Designing a nanobody against a Christensenella acetyltransferase

A surface that mixes aromatic rings with charged groups poses a double problem: a binder must cover the nonpolar patches while compensating any polar group it strips of water. The site on this target, ribosomal protein S18-alanine N-acetyltransferase from Christensenella, had such a mixture. All structures and binding changes described here were predicted by computation, and none was observed experimentally.

Target sequence: MRALSDVVIRRAERGDLEDIHYCENSSFDLPWSYAMLYDDIIENDNTVYLVVEKDGTIIGYGGMWIILDEAHITNVCILPAYRGRGYAYALMKELNRAAKEHGADAMSLEVRVSNKAALRLYKKCGFSIHGIRKRYYSNNGEDAYVMWTERGPGLEAL

Starting nanobody: EVQLVESGGGLVQPGGSLRLSCAASGFTFKRFFMSWVRQAPGKGLEWIGRIFISGVTEYNPSLESLVTISRDNSKNTLYLQMNSLRAEDTATYYCAREAHFSRYPSIEDLDYWGQGTTVTVSS

In silico complex, binder last:
């Protein structure tokens, strides 16, 4: 699935925060607050955040914290109505490109062990399971898989 | 070298208040999320809360009404304000740095810890 011709993936800006917060609340059982998003997107210079814009509308966002040669994904989400069309994969490719530009050669993330759709996406992106964070999600006590790409060019096919 | 030094612990009466401080050195304090953790005698570690770069906080729901975390990035200092203390709040209190970003708090992500300061709540 290809979606690049009908979306723009670009750096998040202050004006995007209400739409980002909406994406957050539409996607997660434990959403960050607006204040947490503001802190990490606007005030934290260790991060890169991107938005997915379709026809002037923000339909998703993703971000990562850059530490030395590693990028740690904070979040990746697409609004429910836009899922299954390749937009999350396109966003992951742009996050990987940005990580390389900042000197990272590996990416990591956490994902609910029950989230089969996300697991399939991340495996397609070259992530594999490296560990488990026990009871990571406080709302139901669910574990998270910790996933990593291989060291080197990151998501090589991307 | 990274150092975290807690202070302000001691004996306090039930219902009292106490403010703990954590002096940070050896790293760029303002670029790190920080946490407070406590350990009551004979018990496991209990996460108290975390604080984001500019002062946004997230708390353990069971402690949220008792504590306030703050930071002064100009002084490289982390604070824990505790109010309405009870005997069950007797513990060693640690400040800790979050080295690996994690969307949700996890004690496994705390890479440098202070030595702790002991709070005893007793009449």
């Amino acid at each position: 699935m290809r979606a690049l011709s009908d979306v723009v993936i670009r750096r998040a800006e202050r004006g995007d925060l209400e739409d980002i917060h909406y994406c957050e609340n539409s996607s997660f059982d434990l959403p960050w607050s607006y204040a947490m998003l503001y802190d990490d997107i606007i005030e934290n210079d260790n991060t890169v955040y991107l938005v997915v814009e379709k026809d002037g509308t923000i339909i998703g966002y993703g971000g990562m914290w850059i530490i030395l040669d590693e990028a740690h994904i904070t979040n990746v989400c697409i609004l429910p109505a836009y899922r299954g069309r390749g937009y999350a994969y396109a966003l992951m490719k742009e996050l990987n490109r940005a990580a390389k530009e900042h000197g990272a050669d590996a990416m990591s993330l956490e994902v609910r062990v029950s989230n089969k759709a996300a697991l399939r996406l991340y495996k397609k992106c070259g992530f594999s399971i490296h560990g488990i964070r026990k009871r990571y999600y406080s709302n139901n006590g669910e574990d998270a898989y910790v996933m990593w790409t291989e060291r080197g060019p990151g998501l090589e096919a991307l | 070298e990274v150092q975290l030094v807690e202070s302000g612990g001691g004996l306090v009466q039930p219902g009292g208040s106490l403010r703990l401080s954590c002096a940070a050195s050896g790293f760029t304090f303002k670029r790190f999320f920080m946490s407070w953790v406590r350990q009551a005698p004979g018990k496991g570690l209990e996460w108290i809360g975390r604080i984001f770069i500019s002062g946004v906080t997230e708390y353990n729901p069971s402690l949220e009404s008792l504590v306030t975390i703050s930071r002064d990035n100009s002084k490289n200092t982390l604070y824990l304000q505790m109010n309405s203390l009870r005997a069950e709040d007797t513990a060693t209190y640690y400040c800790a740095r979050e080295a690996h970003f994690s969307r949700y708090p996890s004690i496994e992500d705390l890479d440098y810890w202070g030595q702790g300061t002991t709070v005893t709540v007793s009449s």

Residues are numbered sequentially along each chain, without an antibody numbering scheme. All three binding loops met the target: CDR1 lay by its Asn46, CDR2 against the helix bearing its Met36 and Asp39, and CDR3 among residues including its Trp32, His72 and Tyr136. Each trial was built on and compared with the best design so far, called the current lead.

Trial 1, I53V+H100R, was predicted to strengthen binding. In CDR3, His100 had hydrogen-bonded to the target's His72 and Arg133. Arginine kept the His72 bond, added one to target Ser108 and formed a salt bridge with target Glu110, perhaps outweighing repulsion from Arg133. In CDR2, Val53 still rested against target Asn44 but lacked isoleucine's backbone hydrogen bond to target Asp39. Neither mutation could be credited alone, and both were carried forward.

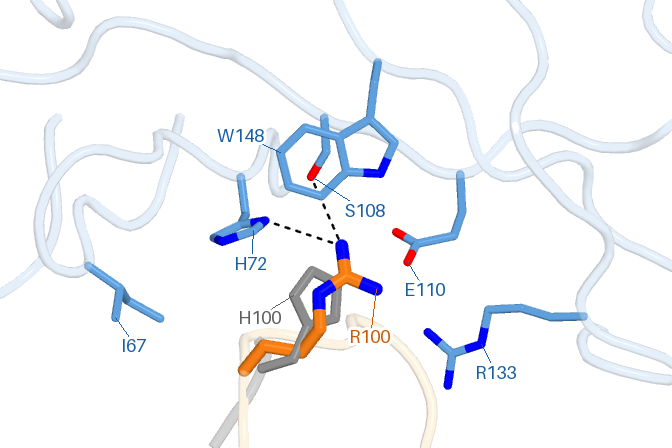
H100R near target His72, Ser108, Glu110 and Arg133, with the old side chain gray, the new one orange and target residues blue. Throughout, dashed lines are the polar contacts of just the one model drawn; some don't hold up in repeat predictions, and the text doesn't count them.

In trial 2, F33Y was predicted to weaken binding greatly. This CDR1 ring stayed against target Trp65 and gained hydrogen bonds to target Asp40 and Asn44. However, binder Arg31 loosened its hold on target Asn46, and binder Phe52 left target Trp32. In this background, accommodating the hydroxyl apparently cost more than its bonds returned.

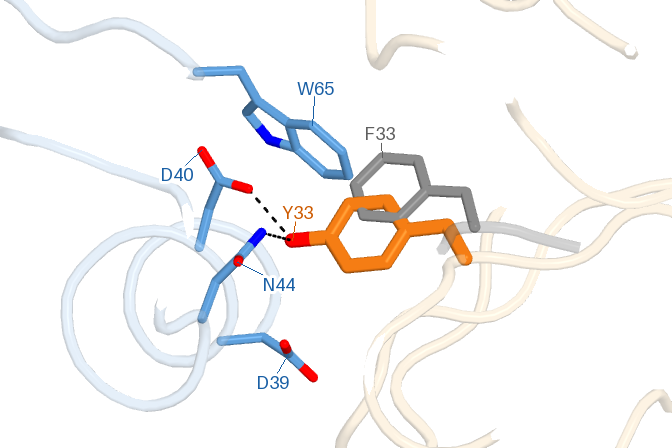
F33Y beside target Asp40, Asn44 and Trp65.

F33I+Y104L, in trial 3, was predicted to be damaging. Isoleucine still touched target Trp65. Leucine in CDR3 preserved the packing against target Leu30, Tyr136 and Tyr137, but could not replace tyrosine's hydrogen bond to the Leu30 backbone. CDR2 also lost contacts with target Asp39 and Asn44, and a new salt bridge from binder Glu108 to target Arg133 evidently did not compensate.

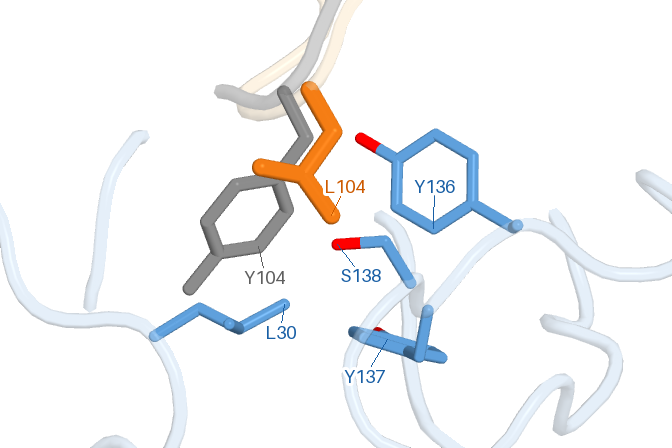
Y104L among target Leu30, Tyr136 and Tyr137.

Trial 4 introduced R103V, which was predicted to be severely damaging. Valine retained this CDR3 position's backbone hydrogen bonds to target Trp32 and Tyr136, and made nonpolar contact with target Trp32 and Thr74. What disappeared was the salt bridge to target Glu24, suggesting that arginine's reach and charge mattered.

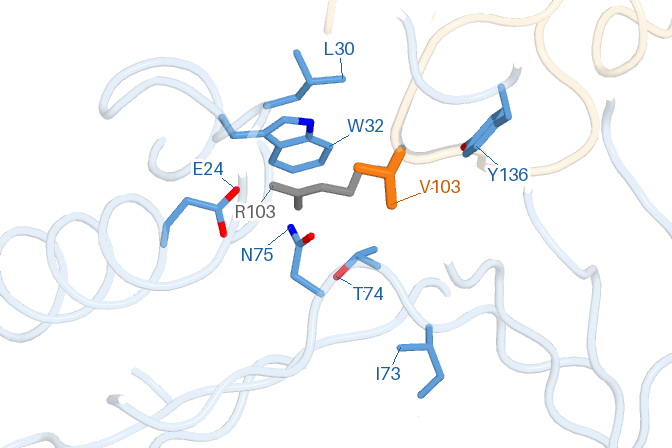
R103V with target Glu24, Trp32, Thr74 and Tyr136.

For trial 5, Y104F+D109R, the prediction was weaker binding. Phenylalanine lacked the hydroxyl that had bonded to the target's Leu30 backbone. The charge reversal at binder position 109 replaced a salt bridge to target Arg133 with a close pair of positive charges. Arg109 did pair with target Glu110, but binder Arg100 lost that same partner, so this bridge merely changed hands.

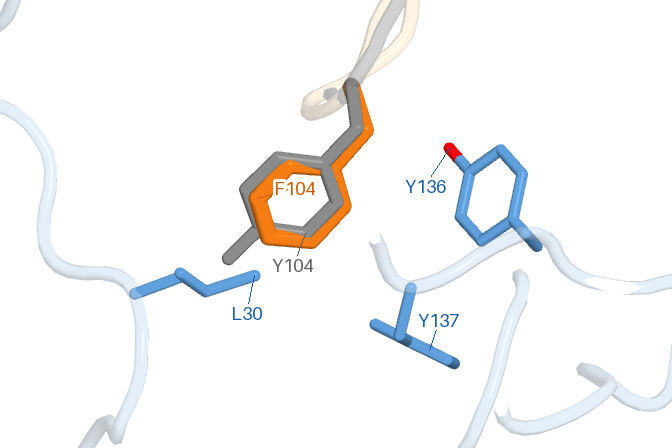
Y104F beside target Leu30, Tyr136 and Tyr137.

Trial 6 combined F33G+S54V and was predicted to weaken binding sharply. Glycine left nothing to cover target Trp65. Valine touched target Asn44 but gave up serine's hydrogen bonds to target Asp39, from which binder Phe52 also withdrew. The lost ring, the disturbed CDR2 contacts or both could have been responsible.

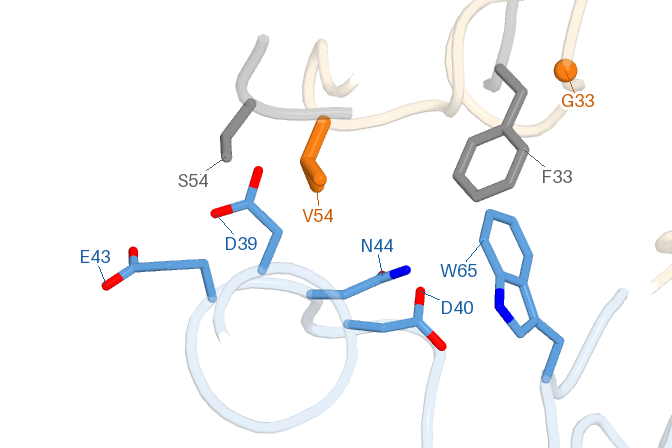
F33G+S54V with target Asp39, Glu43, Asn44 and Trp65.

F52L alone, in trial 7, was predicted to be damaging. The phenylalanine in CDR2 had spanned target Trp32, Met36 and Asp39, whereas leucine reached only the latter two. Being hydrophobic was apparently insufficient, and the ring's contact with the tryptophan probably contributed.

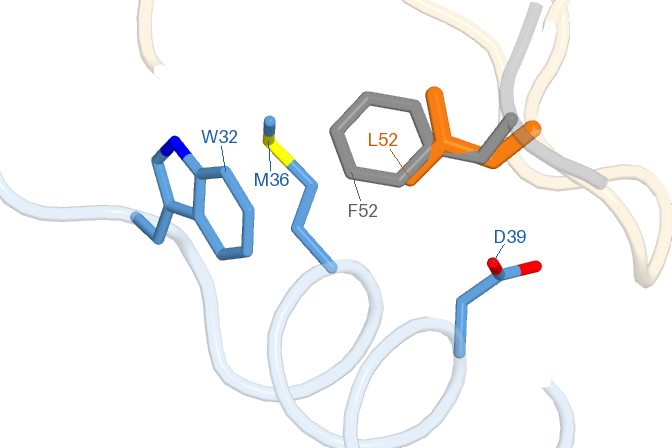
F52L facing target Trp32, Met36 and Asp39.

In trial 8, F33L+F101Y was predicted to weaken binding. Leucine made no lasting contact where phenylalanine had met target Trp65. In CDR3, Tyr101 gained a hydrogen bond to target Asp40 and stayed against target Trp65 and Thr74, but left target Trp32 and His72. A polar bond thus came with lost packing, although the two mutations' effects could not be separated.

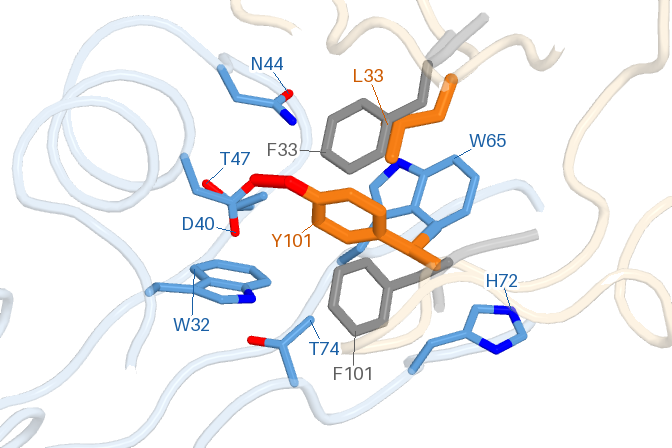
F33L+F101Y among target Trp32, Asp40, Trp65, His72 and Thr74.

Trial 9, F52Y+G55R, was predicted to be highly damaging. Tyrosine kept the packing partners of phenylalanine, but arginine only grazed target Asp39, to which the glycine backbone had hydrogen-bonded. Binder Arg31 also lost its hydrogen bonds to target Asn46 while pairing with target Asp45. Glycine may have allowed a loop shape that arginine could not, though the tyrosine could have shared the blame.

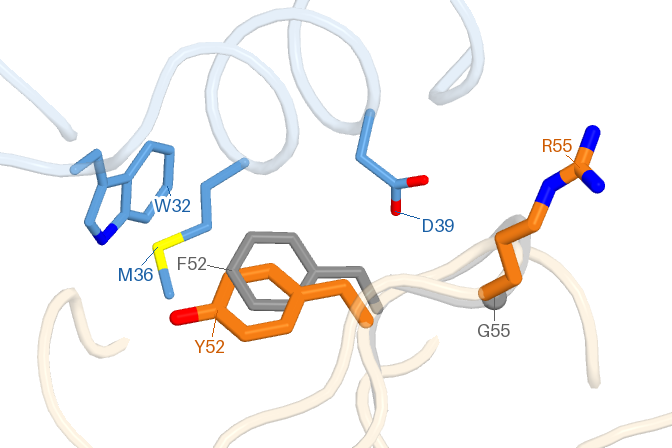
F52Y+G55R beside target Trp32, Met36 and Asp39.

Trial 10 introduced S54G, which was predicted to be advantageous. Glycine kept the backbone hydrogen bond to target Asp39 while losing serine's side-chain bond to it and the contact with target Glu43. These contacts did not explain the gain, although glycine's conformational freedom may have eased CDR2 against the helix. The mutation joined the current lead.

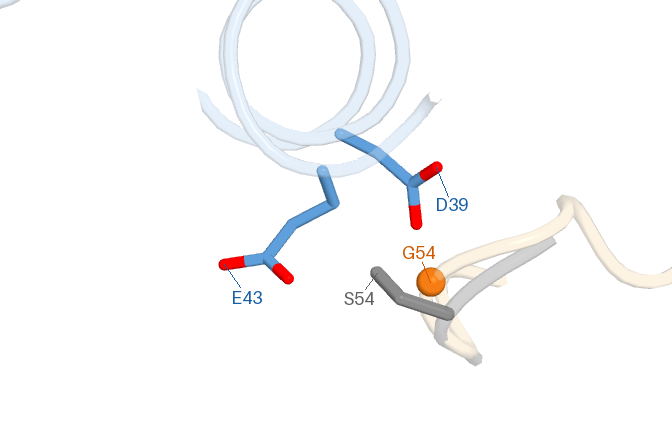
S54G next to target Asp39 and Glu43.

R31F+V53F, in trial 11, was predicted to weaken binding substantially. Arginine in CDR1 had both hydrogen-bonded to and lain against target Asn46, which phenylalanine scarcely reached. Binder Phe53 added target Glu43 to the existing Asn44 contact. Both rings faced polar groups they could not hydrogen-bond with, a plausible source of the penalty.

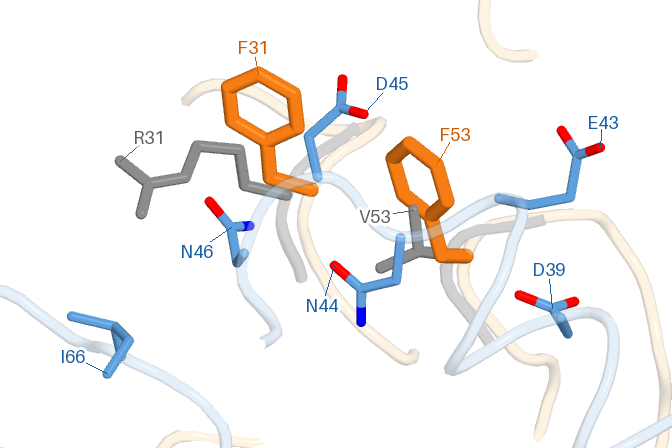
R31F+V53F near target Glu43, Asn44 and Asn46.

In trial 12, Y104E was predicted to be tolerated, leaving binding about unchanged. Glutamate lost the contacts with target Leu30 but remained against target Tyr136 and Tyr137 and formed hydrogen bonds to target Ser138. One polar attachment seemed to substitute for another. The current lead kept its tyrosine.

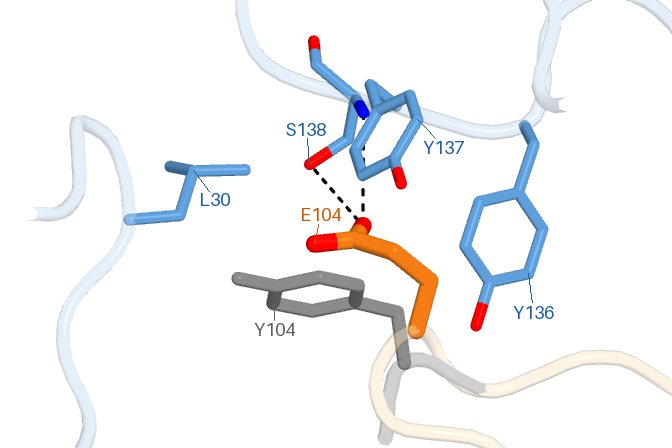
Y104E with target Leu30, Tyr136, Tyr137 and Ser138.

Much weaker binding was predicted for trial 13, F52Y+Y104F. Binder Tyr52 kept its packing and added a hydrogen bond to target Trp32. Binder Phe104 also kept its packing, but lost the hydrogen bonds to target Leu30 and Tyr136. Those losses offered a possible explanation, but neither mutation was tested alone.

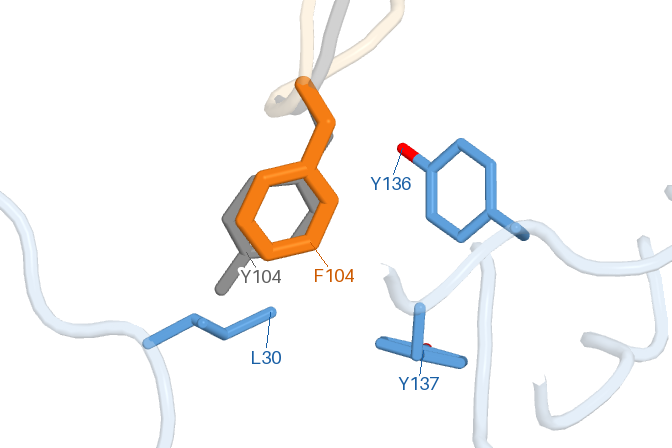
Y104F against target Leu30, Tyr136 and Tyr137.

Trial 14, R103F, was predicted to be damaging. The ring lay against target Trp32, Thr74 and Asn75, and the backbone hydrogen bonds survived, but the salt bridge to target Glu24 was gone. A small and a large hydrophobic residue had now both fallen short here, reinforcing the case for a positive charge.

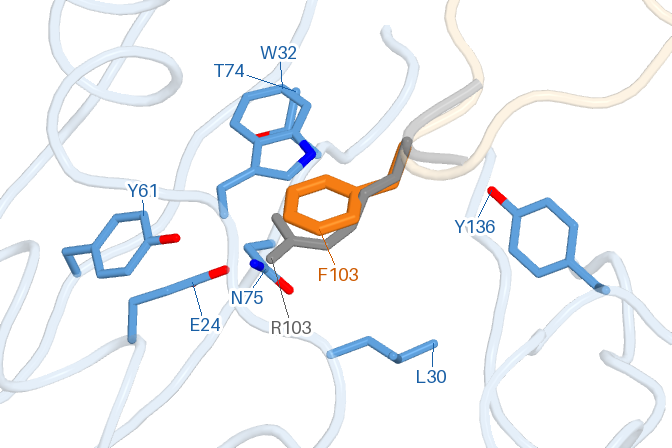
R103F among target Glu24, Trp32, Thr74 and Asn75.

R100T, in trial 15, was predicted to leave binding about the same and was not adopted. In the model of the current lead, Arg100 no longer showed its earlier bonds and simply sat near the like charge of target Arg133. Threonine only brushed target Ile67 and His72. Apparently neither side chain contributed much in this background.

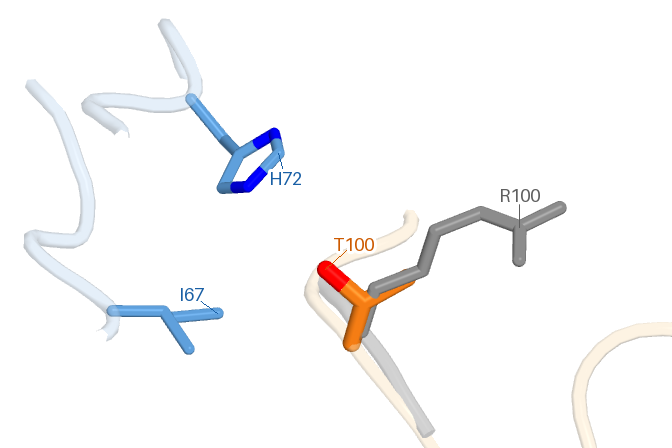
R100T near target Ile67 and His72.

Trial 16 paired F33V+F52I and was predicted to be strongly damaging. Valine still touched target Trp65, but isoleucine, like leucine before it, failed to reach target Trp32. Binder Ser102 also lost its hydrogen bond to target Tyr136. The smaller branched side chains probably covered the two tryptophans less well than the rings had.

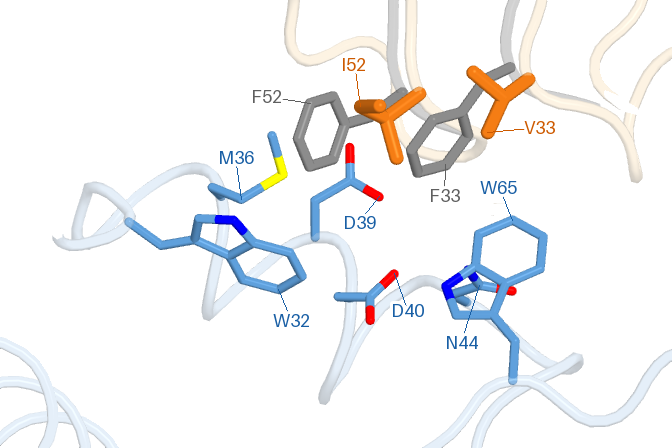
F33V+F52I with target Trp32, Met36, Asp39 and Trp65.

In trial 17, F33Y+S102G was predicted to strengthen binding, and both mutations were kept. Binder Tyr33 again hydrogen-bonded to target Asp40 and Asn44 while covering target Trp65, which binder Arg31 and Phe32 now also contacted. Glycine in CDR3 gave up serine's hydrogen bonds to target Arg133 and Tyr136 and made only glancing contacts. F33Y alone had been predicted to be very damaging in trial 2, so its context seemed decisive. The new Gly102, the previously acquired Gly54 or both may have let the loops accommodate the hydroxyl, or S102G may have helped in its own right.

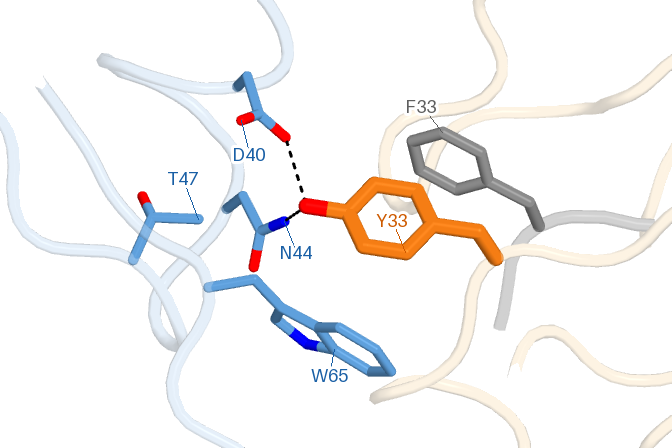
F33Y among target Asp40, Asn44, Thr47 and Trp65.

The best design overall therefore carried F33Y+I53V+S54G+H100R+S102G. It was predicted to bind far more strongly than the starting nanobody, and its interface was modelled with confidence.

Final nanobody: EVQLVESGGGLVQPGGSLRLSCAASGFTFKRFYMSWVRQAPGKGLEWIGRIFVGGVTEYNPSLESLVTISRDNSKNTLYLQMNSLRAEDTATYYCAREARFGRYPSIEDLDYWGQGTTVTVSS

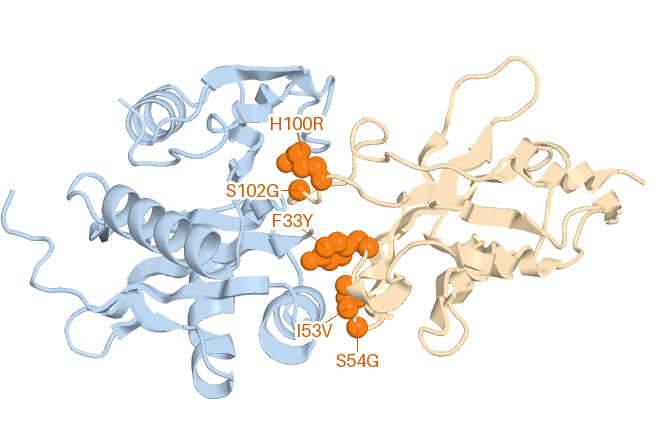
The whole final complex, with the target pale blue, the binder pale orange and side chains that differ from the start as orange spheres.

Taken together, the predictions favored an aromatic core, with binder Phe52, Phe101 and a ring at position 33 covering the target's Trp32, Met36 and Trp65. Tyrosine at 33 was favored only alongside glycines at 54 and 102. Around that core, they favored matched polar partners: binder Arg103 for target Glu24 most clearly, and, on the evidence of paired mutations, binder Arg31 for target Asn46 and binder Asp109 for target Arg133. Binder Gly54 and Gly55 suited the approach to target Asp39 through backbone hydrogen bonds. Binder position 104 accepted tyrosine or glutamate, each able to pack and hydrogen-bond, while position 100 accepted arginine or threonine.

The changes to avoid, by these predictions, were aliphatic replacements for the binder's rings at 33 and 52, hydrophobic residues at 103 and, less certainly, added bulk at 53 to 55 or purely nonpolar side chains at 31 and 104. An added hydrogen bond was no guarantee of better predicted binding, particularly when neighboring contacts were lost along with it.